# Nanobody design against a 2Fe-2S ferredoxin from Cytophagales

Target sequence: MPKITIKNLNNQEVDLYDPNKSVLQHLGEAYIDWMQACGGKGRCTTCAMVVHNGTQYLNVLTAAEEKFKNLGRLNSNQRLACQCVASGDIVISTPEKYQLPHVNYSDN

Starting nanobody (numbered sequentially, not by an antibody scheme): EVQLVESGGGLVQPGGSLRLSCAASGRTSSIFAMAWFRQAPGQEREFVAGIKWRGSGTLYADSVRGRFTNSRDNSKNTLYLQMNSLRAEDTAVYYCAATTRLRIRNPRREENYDYWGQGTLVTVSS

This is the structural model for those sequences.
């Protein structure tokens, strides 16, 4: 079964058990707090994730991701978790600017 | 230590409703998440619904989505399961479960839960 590893949450692993659900949906269903100001609708960048490994397992950039990339609001090493489905193992982290104040992030 | 006591089981007609309660006691401030599981005779125990004990987060098995509602009252340390539109296949012993682990890989898996109630029987029969 493919998995998500979240580096800056102490390498917490989350199972990717439904290939039709987004990365953000999987994070939420594992009770992971992740910023999503627009509710995961691709209308903001707050659900951004840094992708360290496994980019080849993600779908191509969506129109929403291309828009924010062209505006300089989504970095080249970032994807929107609400716009991504993963078919293999990925390693991600929460970008510093979207970290939640009540969550204890790790340095790894 | 966490102790869990379920109540509210009984006999109900198909299409009827029932509300289960699970009272938690002991070191309840340590609870991260709670869940309902059920076991029909001769079957493996299966996940029904789960809830993050603080903050937001709830899950449902596909077989109960739209019919069952999970909720909590943190002032009473009680988890509820409202079961509507009951069917014969919902007949089972229903178990309340809790975990104090802060990091769980898949909340639907029973191995994440260290604390279990005794179960309450729900029978759906005409």
């Amino acid at each position: 079964m493919p998995k998500i590893t979240i580096k800056n949450l102490n390498n917490q692993e989350v199972d990717l058990y439904d290939p039709n659900k987004s990365v953000l949906q999987h994070l939420g269903e594992a009770y992971i707090d992740w910023m999503q100001a627009c509710g995961g609708k691709g209308r903001c960048t707050t659900c951004a994730m840094v992708v360290h490994n496994g980019t080849q397992y993600l779908n191509v950039l969506t129109a929403a991701e291309e828009k924010f990339k062209n505006l300089g609001r989504l970095n080249s090493n970032q994807r929107l978790a609400c716009q991504c489905v993963a078919s293999g193992d990925i390693v991600i982290s929460t970008p510093e600017k979207y970290q939640l104040p009540h969550v204890n992030y790790s340095d790894n | 230590e966490v102790q869990l006591v379920e109540s509210g089981g009984g006999l109900v007609q198909p299409g009827g409703s029932l509300r289960l309660s699970c009272a938690a006691s002991g070191r309840t401030s340590s609870i991260f998440a709670m869940a309902w599981f059920r076991q029909a005779p001769g079957q493996e125990r299966e996940f029904v619904a789960g809830i993050k004990w603080r903050g937001s987060g709830t899950l449902y098995a596909d077989s109960v989505r739209g019919r069952f509602t999970n909720s909590r009252d943190n002032s009473k340390n009680t988890l509820y399961l409202q079961m509507n539109s009951l069917r014969a296949e919902d007949t089972a012993v229903y178990y309340c479960a809790a975990t104090t682990r802060l990091r769980i890989r898949n909340p639907r898996r029973e191995e994440n839960y260290d604390y279990w109630g005794q179960g309450t029987l729900v029978t759906v029969s005409s």

All structures and outcomes here are computed rather than measured, and real binding may differ.

Variant 1. The predicted outcome of N106->D for engagement of the target was a loss. In CDR3, N106 had only grazed target D15 and Y17, and with aspartate there the nanobody could not be placed with confidence. A negative charge beside the acidic D15 may have been unfavorable. The starting design remained the running best.

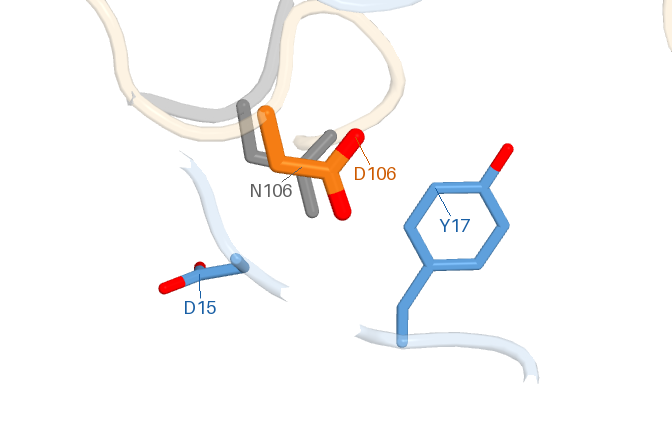
N106->D near target D15 and Y17, with the old side chain in gray, the new one in orange and target residues in blue. Only one of the repeated predictions is pictured each time, with dashes for its possible hydrogen bonds; the discussion ignores those that don't recur across predictions.

Variant 2. The K52->I variant was predicted to bind much worse. In CDR2, K52 had packed against target Y31, hydrogen-bonded to its backbone and formed a salt bridge with target D33. No reliable pose emerged with isoleucine, probably because a short, branched hydrocarbon can supply neither polar interaction.

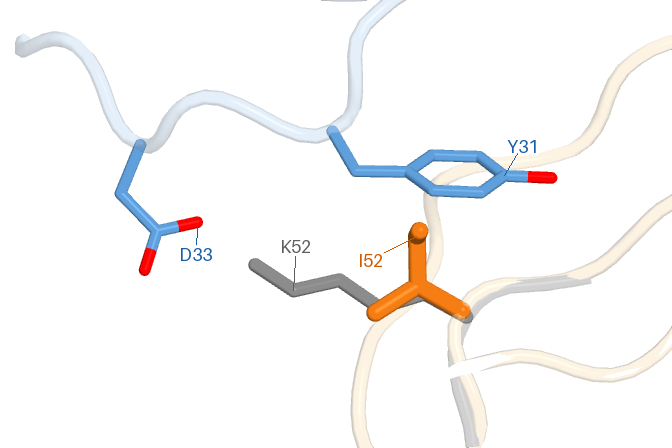
K52->I laid onto the earlier design's pose, with target Y31 and D33.

Variant 3. Predicted affinity for K52->R was essentially unaltered. Arginine reproduced the packing and backbone hydrogen bond at target Y31, along with the salt bridge to target D33. Together with the isoleucine result, this suggested that the position needed a long, positively charged side chain. With nothing gained, K52 stayed.

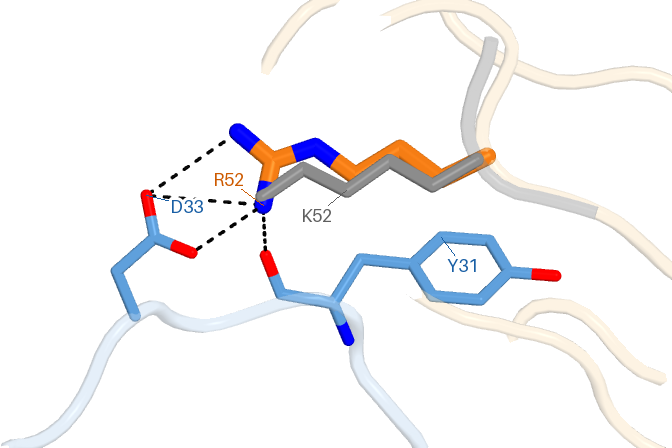
K52->R with target Y31 and D33.

Variant 4. L59->I brought no real change in modelled engagement. This CDR2 position lay against target E29 and Y31 with either isomer, so the branching of the side chain seemed to matter little. The edit was not kept.

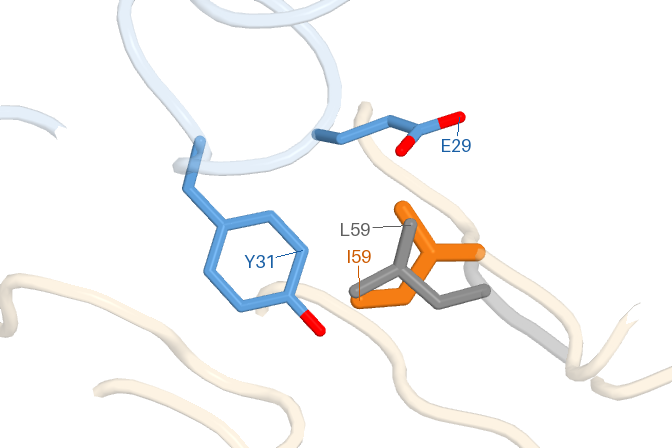
L59->I with target E29 and Y31.

Variant 5. The variant combining F32->L, T58->I, R103->K and R108->K was expected to bind far worse. F32 in CDR1 had packed on target Y31, which T58 in CDR2 only brushed. In CDR3, R103 had rested on target N10 and Q12, while R108 had a hydrogen bond to target Y17 and a salt bridge to target E29, despite the like charge of target K21 nearby. The variant's placement was uncertain. Lysine keeps arginine's charge without its broad hydrogen-bonding group, but no single edit could be blamed.

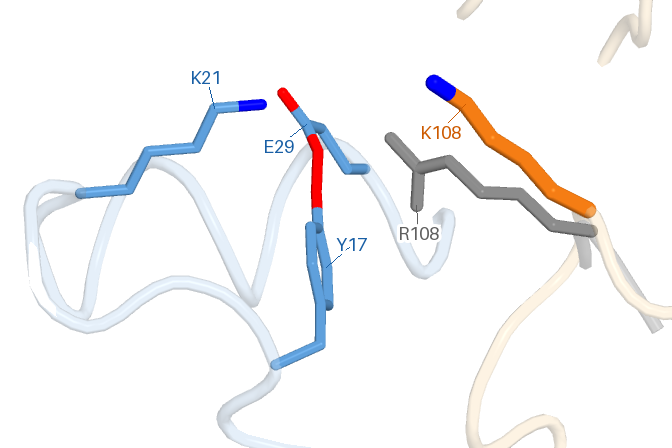
R108->K with target Y17, K21 and E29.

Variant 6. Computed affinity for R105->L was severely compromised. R105 in CDR3 had lain across E13 and D15 on a target strand, forming salt bridges with both, although it was also close to the positive target K3. Leucine gave no dependable pose. Pairing with this acidic patch appeared to be worth much more than relief from any repulsion by K3.

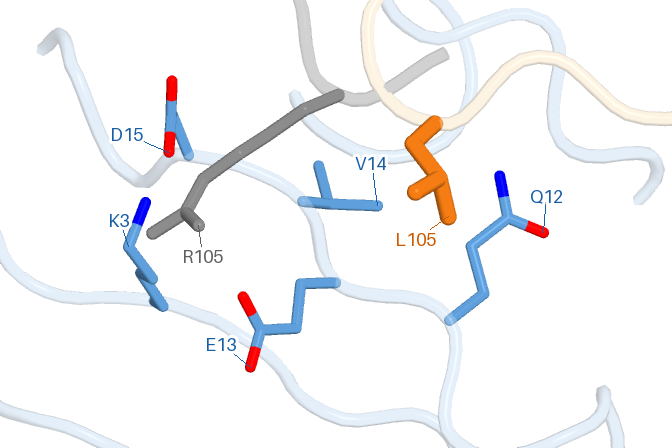
R105->L with target K3, Q12, E13, V14 and D15.

Variant 7. The predicted outcome of G57->N was an improvement. The CDR2 glycine had scarcely reached target Y31. Asparagine packed against it and hydrogen-bonded to the backbone of G28 in a target helix, while the binder's L59 lost its own contact with Y31. The amide's added anchor plausibly explained the gain, and this variant became the running best.

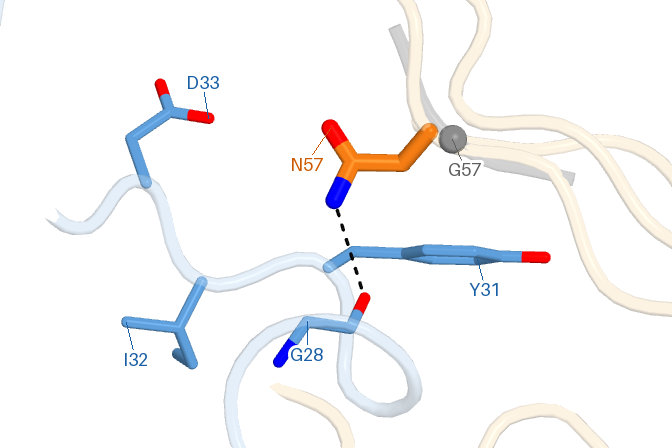
G57->N with target G28, Y31, I32 and D33.

Variant 8. The R109->M variant was predicted to bind about as well as the running best. Neither side chain at this CDR3 position held a steady contact with the target, which probably explained why the charge was dispensable in this design. R109 was retained.

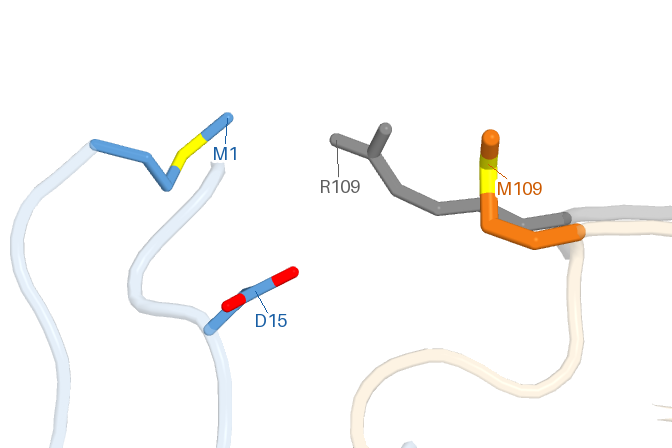
R109->M with target M1 and D15.

Variant 9. With F32->G, A33->P, R105->M and P107->L together, predicted affinity fell sharply. The binder's F32 and A33 had packed on target Y31, and P107 in CDR3 had covered target E29, A30 and Y31. R105 had held its salt bridges to target E13 and D15, plus a backbone-to-backbone hydrogen bond with D15. No convincing complex was found. Losing the charge at 105 may have been enough, as in variant 6, though the other edits also altered the surface facing Y31.

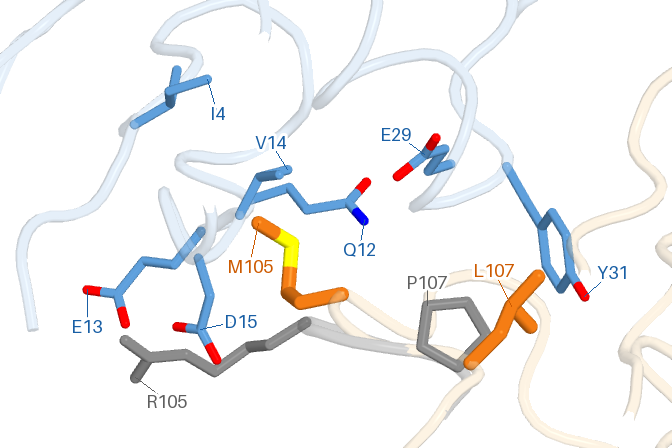
R105->M and P107->L laid onto the earlier design's pose, with target I4, Q12, E13, V14, D15, E29 and Y31.

Variant 10. For N106->R, the modelled outcome was a loss of engagement. Where asparagine had hardly met target D15, arginine packed on it and formed a salt bridge, and the binder's L59 regained target Y31. However, R105 lost its backbone hydrogen bond with D15, and R108 lost its hydrogen bond to target Y17. The new ion pair seemed to come at its neighbors' expense. Since aspartate had also done worse, a small neutral residue looked better suited here.

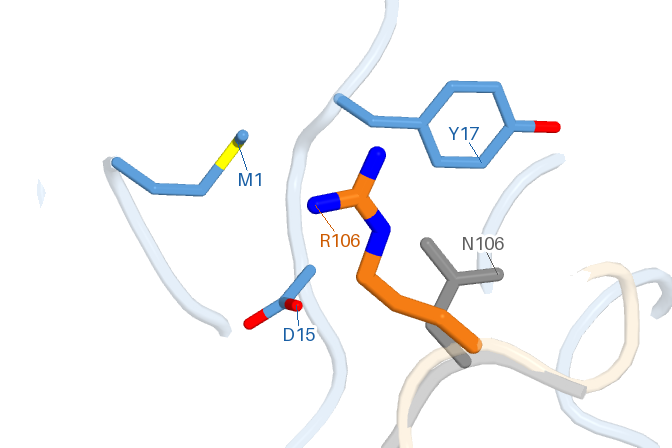
N106->R with target M1, D15 and Y17.

Variant 11. The A33->V variant was expected to bind worse. Valine packed on target Y31 as alanine had, and the binder's L59 regained contact with that tyrosine. But F32 lost its packing on Y31, I51 lost its backbone hydrogen bond to it, and P107 came off target E29. In this design, the extra bulk in CDR1 may have shifted how the tyrosine sat among the loops. Alanine stayed.

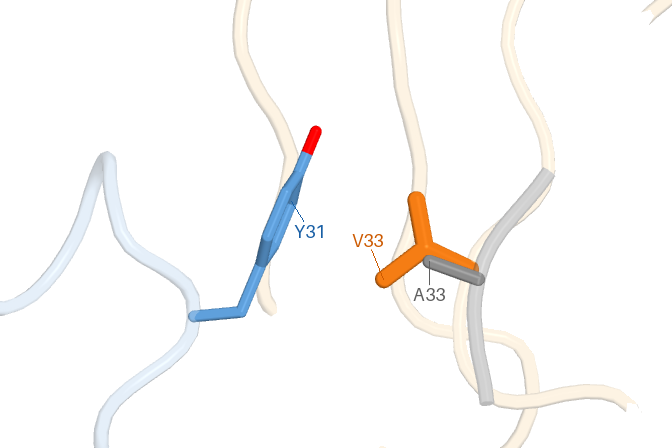
A33->V with target Y31.

Variant 12. Modelled affinity for L59->P was about the same. Leucine had been touching only target E29, whereas proline reached both E29 and Y31. The framework residue D62 gained a salt bridge with target K21 but also approached the like-charged target D18, and these effects may have offset each other. The running best did not change.

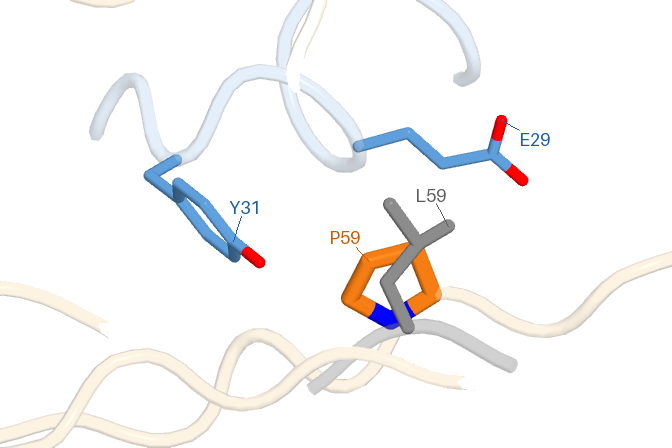
L59->P with target E29 and Y31.

Variant 13. N57->V led to a loss in predicted engagement. Valine still packed on target Y31, and the binder's L59 did so again, but valine could not make the hydrogen bond to the backbone of target G28. The binder's R108 also lost its hydrogen bond and packing with target Y17. This suggested that asparagine's advantage had come from its polar amide more than from filling space.

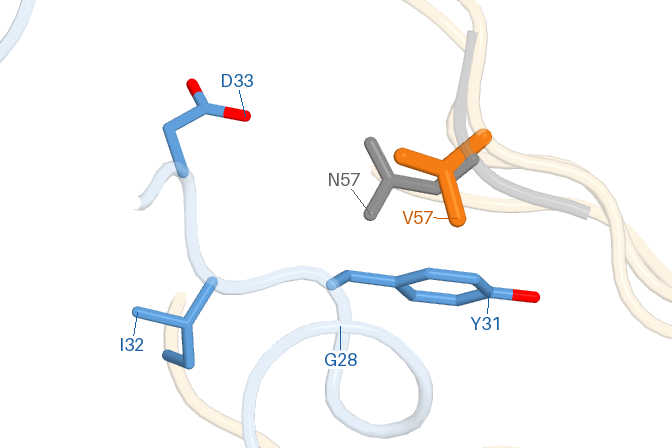
N57->V with target G28, Y31, I32 and D33.

Variant 14. The variant carrying N57->D, R103->W, R105->Q and R108->M was predicted to bind much worse. The original residues had engaged target G28 and Y31 (N57), N10 and Q12 (R103), E13 and D15 (R105), and Y17 and E29 (R108). The variant could not be positioned reliably. Removing these arginines and adding an aspartate probably made a poor match for the acidic target surface, although the individual effects could not be separated.

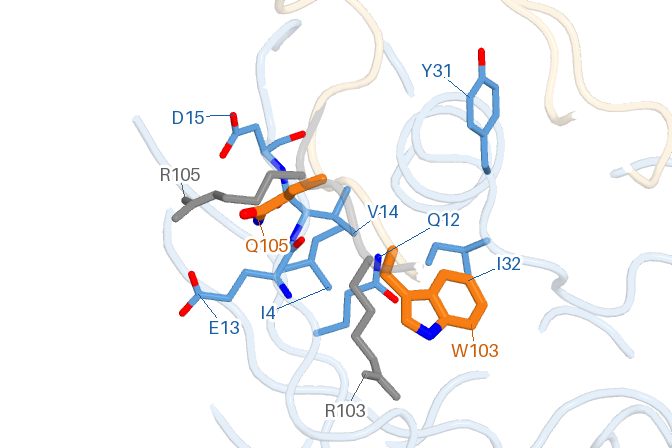
R105->Q and R103->W laid onto the earlier design's pose, with target I4, Q12, E13, V14, D15, Y31 and I32.

Variant 15. Predicted affinity for I104->L was improved. Both side chains at this CDR3 position packed on target Y31, so the contacts did not explain the gain. This variant, carrying N57 and L104, became the running best.

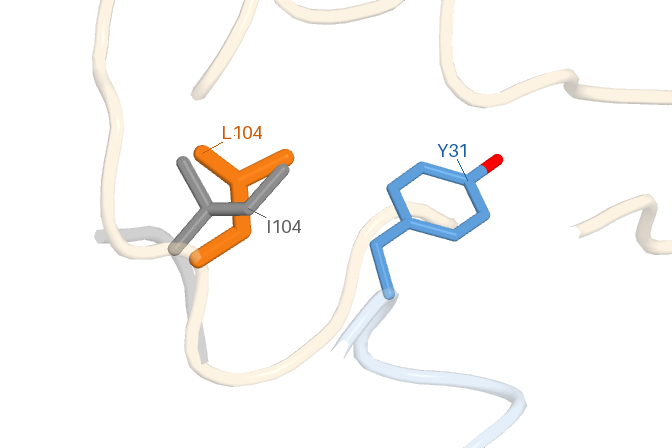
I104->L with target Y31.

Variant 16. The computed outcome of N57->G, L59->P, L104->I and P107->A together was an improvement. Positions 57 and 104 returned to their starting residues. G57 gave up the hydrogen bond to target G28 and only skimmed target Y31, while P59 added Y31 to its contact with target E29. I104 kept its packing on Y31 and gained a backbone hydrogen bond to target Q12. A107 no longer packed on target E29 and A30, but stayed against Y31 and formed a backbone-to-backbone hydrogen bond with E29, which proline, lacking an amide hydrogen, cannot donate. Elsewhere, binder Y113 hydrogen-bonded to target Y31, binder R103 to the backbone of target N10, and binder D62 paired with target K21. Binder I51 lost its backbone hydrogen bond to Y31. This comparison alone could not assign credit, and the whole set became the running best.

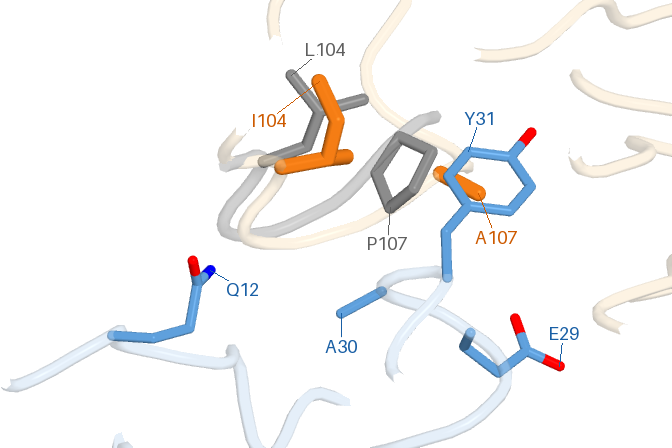
L104->I and P107->A with target Q12, E29, A30 and Y31.

Variant 17. Combining G50->K, S56->D, R105->L and Y113->P gave a variant expected to bind far worse. In CDR2, G50 had been at the edge of target Y31 and S56 at the edge of target D33. In CDR3, R105 had been paired with target E13 and D15, and Y113 hydrogen-bonded to Y31. No trustworthy pose resulted. R105->L had been damaging alone, but crowding by lysine, repulsion between aspartates or loss of the tyrosine hydroxyl could also have contributed.

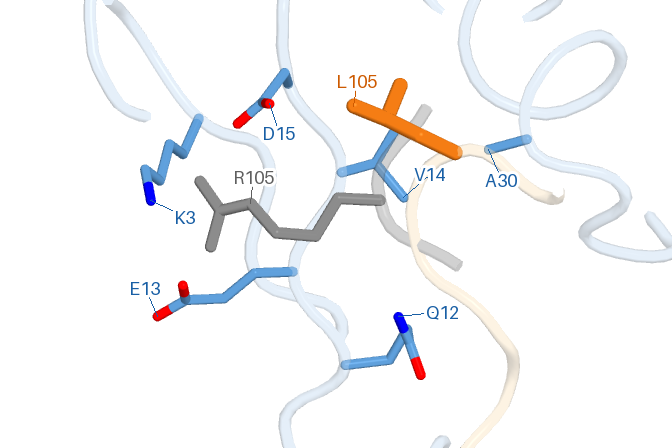
R105->L with target K3, Q12, E13, V14, D15 and A30.

Variant 18. Predicted affinity for A107->P was badly compromised. Proline recovered the packing on target E29 and A30 but forfeited the backbone hydrogen bond with E29. The hydrogen bonds from binder I104 to target Q12 and from binder Y113 to target Y31 also disappeared. I51 regained its bond to Y31, and R105 packed on target D15 but moved near the positive target K3. This reversal isolated alanine as a major contributor to variant 16, probably because its free backbone NH let CDR3 settle differently. A107 was kept.

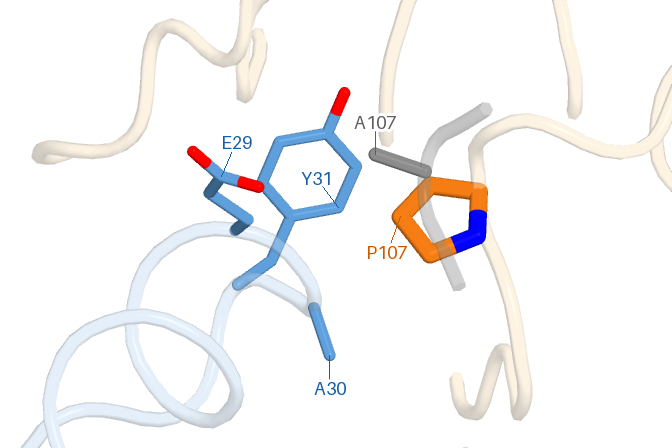
A107->P with target E29, A30 and Y31.

Variant 19. A33->V, tried on the newer running best, made little difference to predicted engagement. Valine packed on target Y31 like alanine, this time without disturbing other contacts. The I51 hydrogen bond it had cost in variant 11 was already absent, so tolerance of the larger residue seemed to depend on its surroundings. Alanine was retained.

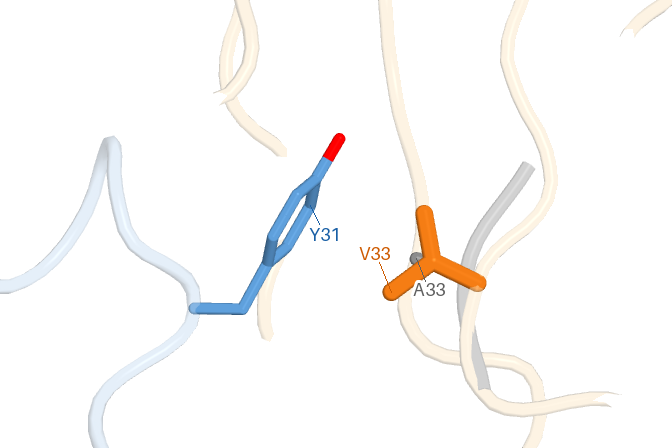
A33->V with target Y31.

The best design overall was variant 16, which differed from the start only by L59->P and P107->A. It was predicted to bind far better than the starting nanobody, with moderate confidence in the modelled interface.

Final sequence: EVQLVESGGGLVQPGGSLRLSCAASGRTSSIFAMAWFRQAPGQEREFVAGIKWRGSGTPYADSVRGRFTNSRDNSKNTLYLQMNSLRAEDTAVYYCAATTRLRIRNARREENYDYWGQGTLVTVSS

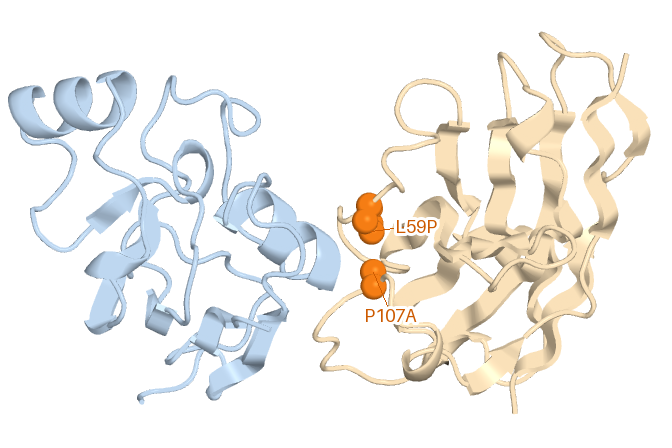
The whole final complex, with the target in pale blue, the binder in pale orange and side chains that differ from the start as orange spheres.

The predictions favored a binder that surrounded target Y31 and met the nearby acidic residues with positive charge. Binder F32, A33, K52, P59, I104 and A107 packed around that tyrosine, and Y113 hydrogen-bonded to it. Position 52 needed lysine or arginine to reach target D33 and the Y31 backbone, and position 105 favored arginine for target E13 and D15. R108 paired with target E29 and R103 lay on target N10 and Q12, though neither was tested alone. Alanine at 107 was strongly preferred over proline, apparently for its backbone bond to E29.

Position 106 did best as a neutral asparagine, which hydrogen-bonded to target D15 in the final model. Position 59 accepted leucine, isoleucine or proline. Asparagine at 57 and leucine at 104 helped earlier designs but were not needed in the best one. The predictions argued against hydrophobic replacements at 52 or 105, either charge at 106 and proline at 107, while extra bulk at 33 was neutral at best.